Side-chain swaps in a minibinder designed against a DUF2237 domain-containing protein

The target was a DUF2237 domain-containing protein, possibly represented here by a single domain. Its site consisted mostly of loops, with a short strand and part of a helix, and presented both aromatic and charged side chains.

Target sequence: MENSRNVLGNELEICCGSPVTGWYRNGKCETNLSDRGAHVICAEMTAEFLEFTKAQGNDLSTPAPMFDFPGLQPGDRWCLCASRWKEALDAGVAPPVVLPATEESALNYVSLEELKQNALDV

Starting binder sequence: NREIRRLSRELAELVQDLAAHQSNAIVIYYAMKRNIAKLKSDEAKIRLLKRYIEIVRRKLRQQ

Backbone model:
Amino acid sequence: MENSRNVLGNELEICCGSPVTGWYRNGKCETNLSDRGAHVICAEMTAEFLEFTKAQGNDLSTPAPMFDFPGLQPGDRWCLCASRWKEALDAGVAPPVVLPATEESALNYVSLEELKQNALDV
Amino acid sequence: NREIRRLSRELAELVQDLAAHQSNAIVIYYAMKRNIAKLKSDEAKIRLLKRYIEIVRRKLRQQ
Repeated sequence: MENSRNVLGNELEICCGSPVTGWYRNGKCETNLSDRGAHVICAEMTAEFLEFTKAQGNDLSTPAPMFDFPGLQPGDRWCLCASRWKEALDAGVAPPVVLPATEESALNYVSLEELKQNALDV
Repeated sequence: NREIRRLSRELAELVQDLAAHQSNAIVIYYAMKRNIAKLKSDEAKIRLLKRYIEIVRRKLRQQ
């Protein structure tokens, strides 16, 4: 089976293993046809983004301990829904992205140039 | 058990709807599956599945 590729054309790298992220719960922003949210953009959380996306209905900061979700804090990395990253970009609050950990299908939602302009120094 | 299978499918479908727009819905779903799997009786599993379905439906109504 072919390995997932990132937006740079290379093998997809792990986004975050603590807290574990990804559709397959393996730390990678891998996707499949069942992943209707396209959890493919590896982003590093900022306070601004967490507040914004919560207000839009995507609450990632409130802990849900009964479901083993600790709440994300600034600096945590997470596989975001591609549409949620685009929404934040359009609002001027897109969090930085980790290009090697961002799965290639993100390019169906945003351009590589948009991702690069918001990329961490990698 | 047929009722467990039915409720499990309903929960999975509702979570997929939630996951389309909430970036942590899949984490919640995996935790729900773990919590169901820990239960020993089918009756307890059915009761918890029904509670989880209601939780997810409430979340869907709030978005």

All structures and binding changes below were computational predictions, not observations. The 63-residue binder had three helices, and its first two helices and their connecting loop formed most of the interface. Each step was applied to, and compared with, the best design so far, called the baseline. Swaps always refer to binder residues.

In step 1, the predicted effect of D17E+A20S on binding was unfavorable. In the binder's first helix, Asp17 had formed a salt bridge with target Arg36, and Ala20 had rested against the same arginine. The longer Glu17 kept the charge but found no stable partner, while Ser20 only grazed the target. New hydrogen bonds from binder Gln63 to target Gly57 and Arg84 apparently did not compensate.

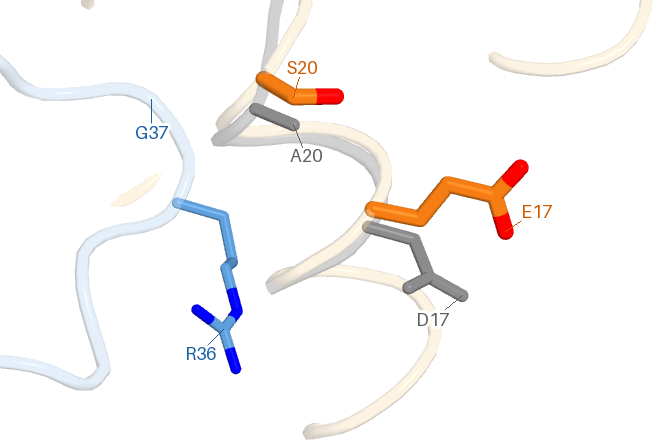
A20S and D17E beside target Arg36 and Gly37, with old side chains in gray, new ones in orange and target residues in blue. Each close-up shows one of several predicted models, with close polar atoms joined by dashes; the text counts only contacts that most of the models share.

In step 2, predicted binding dropped sharply with Q16S+V27I+A31Y+R34K. In the second helix, Val27 had contacted target Arg25, Phe69 and Trp78, Ala31 had met target Phe67, and Arg34 had paired with target Asp68. The variant could not be placed reliably on the target. Added bulk at positions 27 and 31 may have crowded the interface.

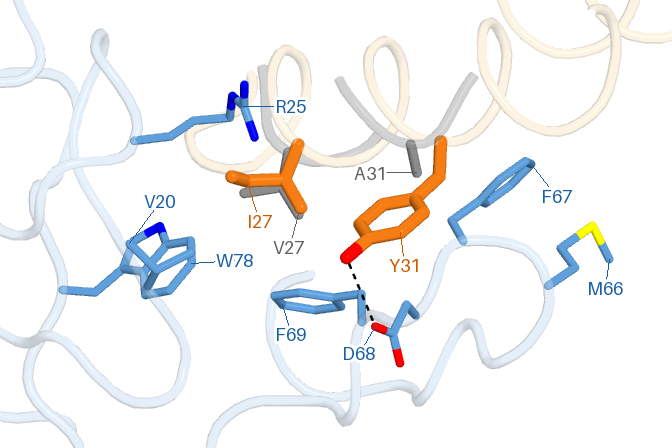
V27I and A31Y with target Arg25, Phe67, Phe69 and Trp78.

Step 3, D17P+M32I, was predicted to bind more loosely. Ile32 preserved the contact of Met32 with target Phe67, but Pro17 gave up the salt bridge to target Arg36, and binder Ala20 lost its hold on that residue. Proline may also have distorted the first helix. New contacts formed with target His39 and Met66, yet the baseline stood.

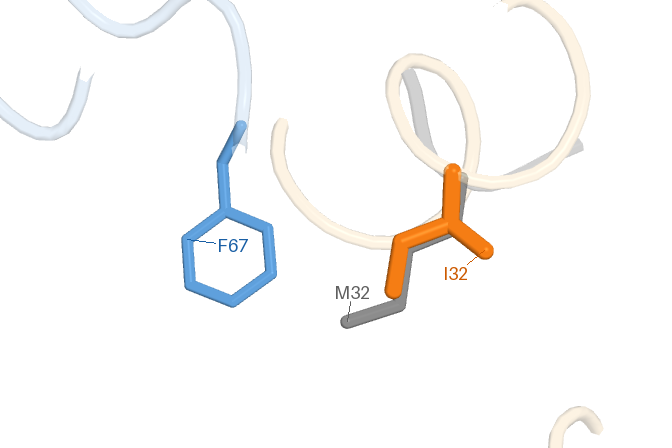
M32I next to target Phe67.

For V27A+K38A, in step 4, the computed effect was favorable. Ala27 kept only the contact with target Trp78, relinquishing those of valine with Arg25 and Phe69. Position 38 had no lasting contact before or after. A smaller residue at 27 may have let the second helix settle more comfortably, and alanine favors helices, but neither swap was tested alone. Both entered the baseline.

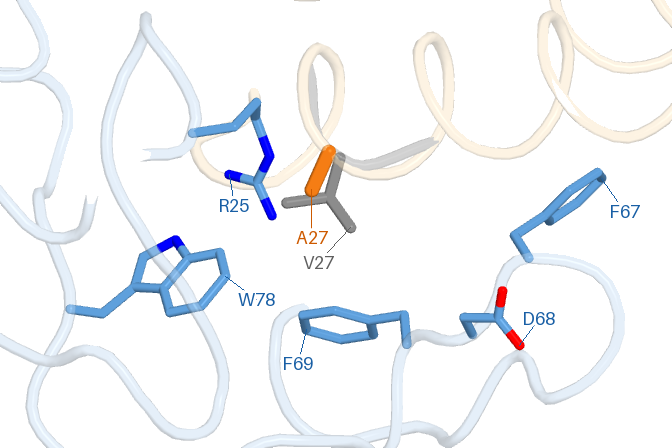
V27A with target Arg25, Phe69 and Trp78.

Given E13K+A31S+N35R+Y52T in step 5, modelled binding fell steeply. Binder Ala31 and the third-helix Tyr52 had both lain against target Phe67, Asn35 had hydrogen-bonded to the backbone of target Met66, and Glu13 had been near target Arg36. No dependable complex emerged. Small polar residues plausibly made a poorer cover for Phe67, and Lys13 may have been repelled by Arg36.

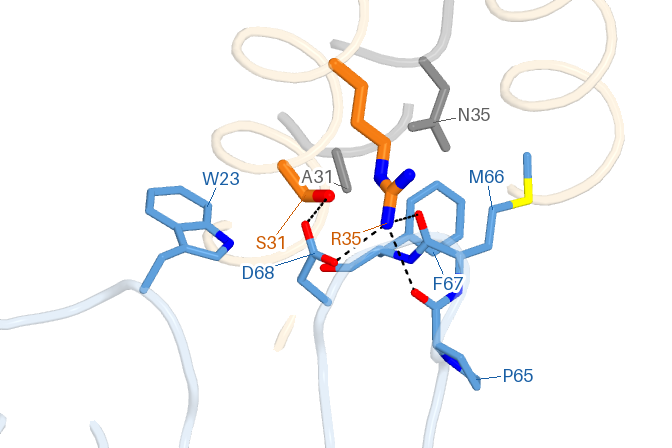
N35R and A31S with target Met66, Phe67 and Asp68.

Step 6, H21W+Y30F+Y52L+I55T, gave a much weaker predicted binder. Trp21 retained the main-chain hydrogen bond to target Arg84, Phe30 still lay against target Arg25, and Leu52 still reached target Phe67. Only the marginal contact of Ile55 with Phe67 disappeared, so the contacts did not explain a loss this large.

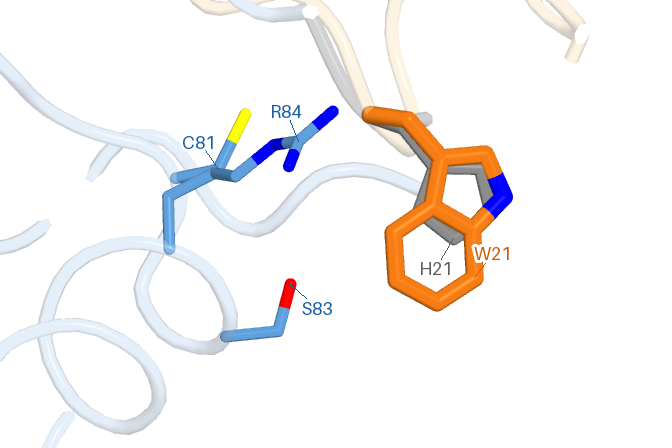
H21W near target Cys81, Ser83 and Arg84.

In step 7, E13W+A19F+A20S+H21S had a strongly unfavorable predicted effect. All lay in the first helix, where Ala19 had touched target Trp23, Glu13 and Ala20 had been close to target Arg36, and the backbone of His21 had bonded to target Arg84. The variant's position on the target was uncertain. Phenylalanine may have been too large for the space Ala19 occupied.

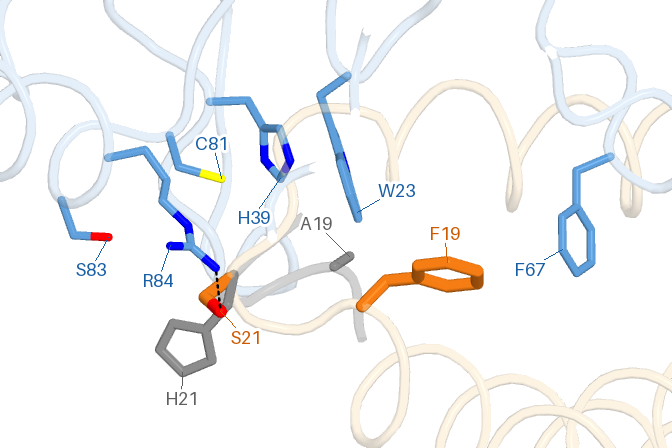
H21S and A19F with target Trp23, His39 and Arg84.

With M32L+Y52F in step 8, computed binding declined markedly. Met32 and Tyr52 had both contacted target Phe67, and although the replacements were conservative, no trustworthy bound structure was obtained. The flexibility of methionine or the hydroxyl of tyrosine may have mattered, either at the interface or within the binder's own fold.

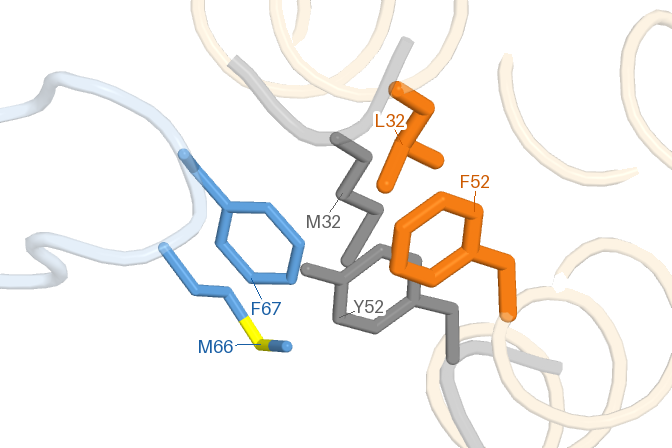
M32L and Y52F beside target Met66 and Phe67.

In step 9, S23D+I26P was expected to loosen binding. Ser23, in the binder's loop, had hydrogen-bonded to target Asn58, Trp78 and Cys81 while nestling against Leu60 and Leu80. Asp23 kept these bonds but brought a charge next to the leucines, a probable cost. Pro26 retained the contact of Ile26 with target Trp23 and added His39. Elsewhere, binder Ala19 gained a bond to His39, while binder Gln16, Ala27 and Asn35 lost contacts with target Trp23, Trp78 and Met66, respectively.

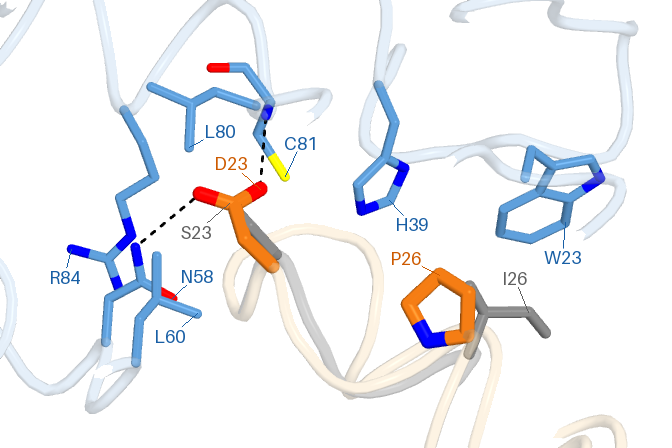
S23D and I26P with target Trp23, His39, Asn58, Leu60 and Leu80.

The modelled effect of Y30F+I55E, step 10, was unfavorable. Phe30 lay against target Arg25 as tyrosine had, and Glu55, in the third helix, made fuller contact with target Phe67 than isoleucine had. No contact was lost, but a carboxylate beside a nonpolar ring, or the missing hydroxyl, could have been responsible.

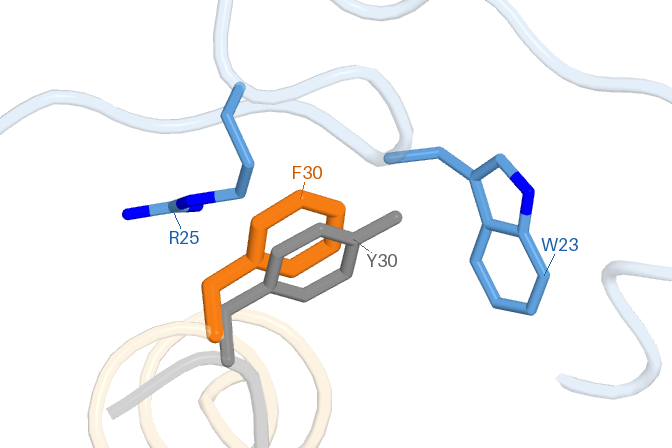
Y30F with target Trp23 and Arg25.

In step 11, Q16G+D17H+A19L+Y30R lowered predicted binding substantially. Gly16 lost the contact of Gln16 with target Trp23 and its main-chain bond to target Arg36, and His17 lost the salt bridge. Leu19 and Arg30 kept the old contacts and gained bonds to the target backbone at Gly37 and Trp23, respectively, although Arg30 put a positive charge beside target Arg25. New contacts with target His39 also formed. As in steps 1 and 3, losing Asp17 accompanied a worse result, and glycine may have destabilized the helix too.

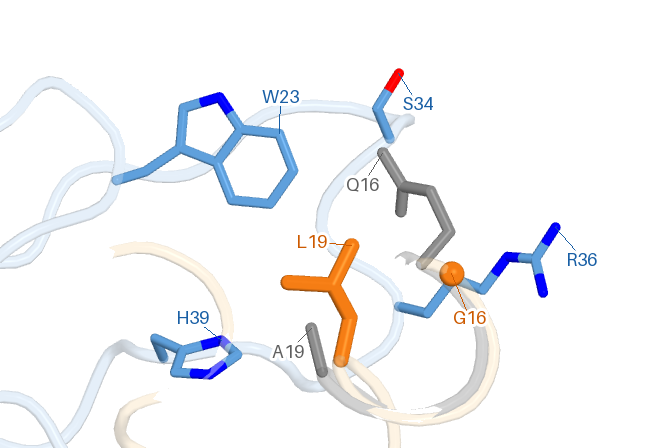
A19L and Q16G with target Trp23, Ser34, Arg36 and His39.

Step 12, Q16K+I26P, was predicted to bind more tightly. Lys16 lay along target Arg36, giving up the hydrogen bond and the target Trp23 contact of glutamine. Pro26 again met target Trp23 and His39, and the backbone of binder Ala19 again bonded to His39. Proline is often well tolerated at the start of a helix, where this one sat. Its presence in an improved design suggested that Asp23 had been the liability in step 9. Both swaps were carried forward.

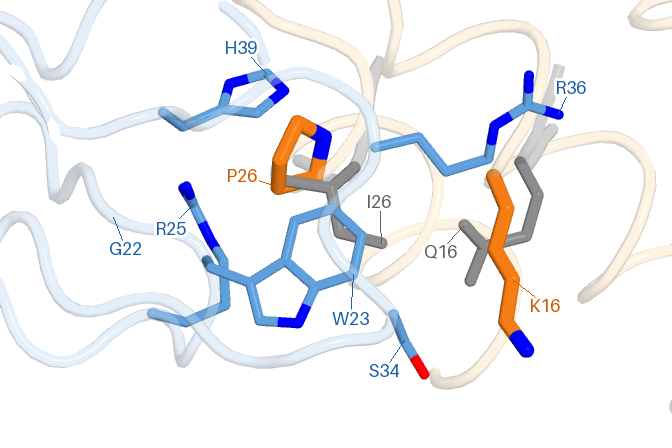
I26P and Q16K with target Trp23, Ser34, Arg36 and His39.

In step 13, the computed effect of A12E+H21K+Q22M+N35Q was favorable. Lys21 preserved the main-chain bond to target Arg84, Gln35 preserved the bond to the backbone of target Met66, and position 12 stayed out of contact. Met22 could not reproduce the hydrogen bond of Gln22 to the backbone of target Gly57, but binder Gln63 took it over. The contacts offered no clear reason for the gain. All four swaps joined the baseline.

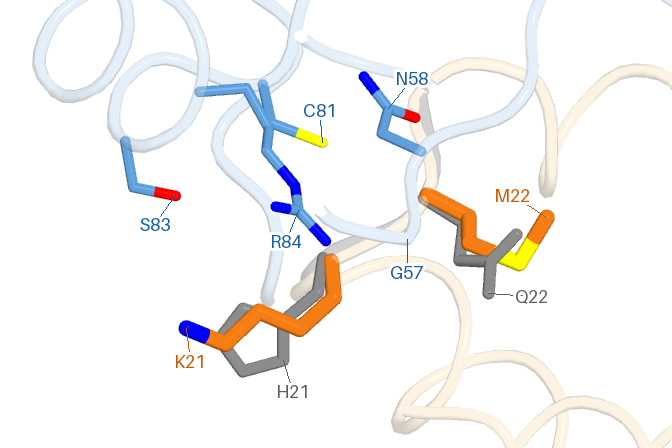
H21K and Q22M with target Gly57, Asn58, Cys81 and Arg84.

Given A20V+N24K+A27Y+A31E in step 14, predicted binding dropped heavily. The three alanines had fitted against target Arg36, Trp78 and Phe67, respectively, and the loop residue Asn24 against target Leu60 and Phe69. The complex could no longer be modelled with confidence. Every replacement was larger and two brought charges to nonpolar surfaces, so crowding and charge burial were both plausible causes.

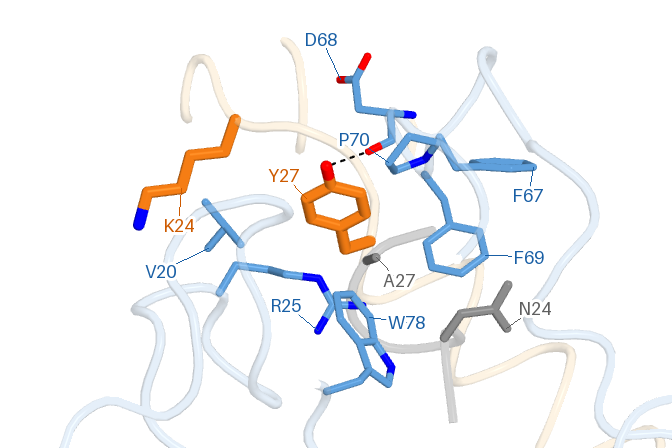
A27Y and N24K with target Arg25, Phe67, Phe69 and Trp78.

Step 15, E13W+K16E+N24W+Y52I, was expected to bind far more loosely. Binder Trp24 spread across target Leu60, Ala64, Phe67, Phe69 and Trp78 and bonded to the backbone of Asp59, while Ile52 added target Met66 to its Phe67 contact. However, Trp13 forfeited the salt bridge that Glu13 now made with target Arg36, and Glu16 scarcely reached that arginine despite its complementary charge. Binder Ala19, Ala27 and Met32 also lost their aromatic partners, suggesting that the new bulk had shifted the helices.

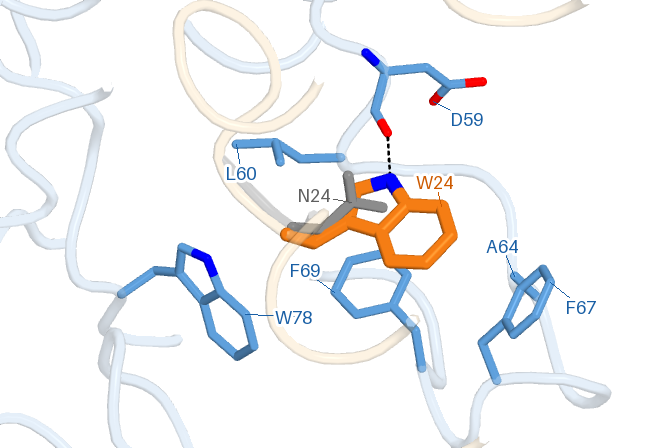
N24W with target Asp59, Leu60, Phe67, Phe69 and Trp78.

In step 16, the predicted effect of A27H+Q63M was unfavorable. His27 reached beyond target Trp78 to Arg25, Asp68 and Phe69, hydrogen-bonding to Arg25 and the backbone of Phe67 and Asp68. At the binder's C terminus, Met63 lost the hydrogen bonds of glutamine to target Gly57 and Arg84. That loss, or crowding at position 27, may have outweighed the new contacts.

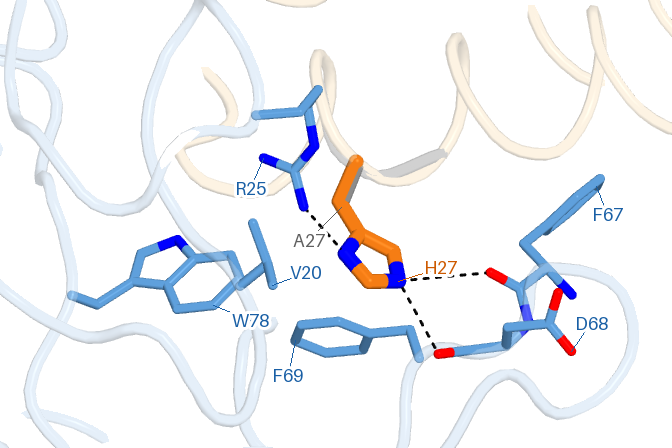
A27H with target Arg25, Phe67, Asp68, Phe69 and Trp78.

The best design was the baseline from step 13, carrying A12E+Q16K+H21K+Q22M+I26P+V27A+N35Q+K38A. It was predicted to bind far better than the starting design, and its interface was modelled with confidence.

Final binder sequence: NREIRRLSRELEELVKDLAAKMSNAPAIYYAMKRQIAALKSDEAKIRLLKRYIEIVRRKLRQQ

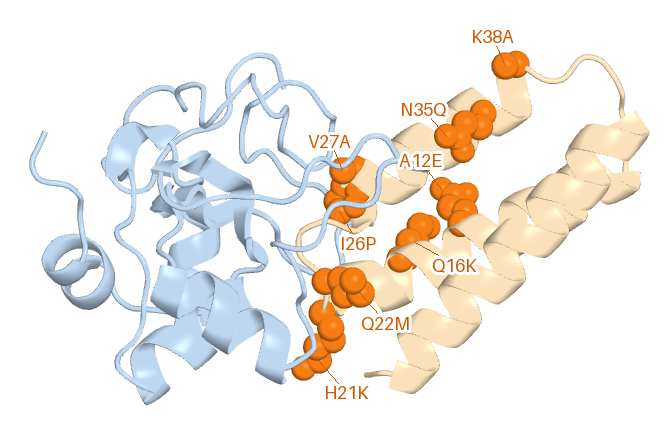
The final complex, with the target in pale blue, the binder in pale orange and side chains differing from the start as orange spheres.

Because swaps were always grouped, preferences at single positions remained inferences. The predictions favored acidic binder residues at 13 and 17 facing target Arg36, specifically aspartate at 17, and a small, uncharged serine at 23 bonding to target Asn58, Trp78 and Cys81. They favored alanine at 19, 20, 27 and 31, where the binder approached target Trp23, Arg36, Trp78 and Phe67, and accommodated proline at 26 against target Trp23 and His39. Target Phe67 was best covered by binder Ile28, Ala31, Met32 and Tyr52, and every variant that replaced Ala31 or Tyr52 fared far worse.

Around this core, the favored design placed Tyr30 against target Arg25, Arg34 opposite target Asp68, and glutamines at 35 and 63 bonding to the target backbone. The predictions argued against enlarging the alanines or Asn24, putting charges on the nonpolar patches, and giving up the salt bridges to target Arg36, even in exchange for additional contacts elsewhere.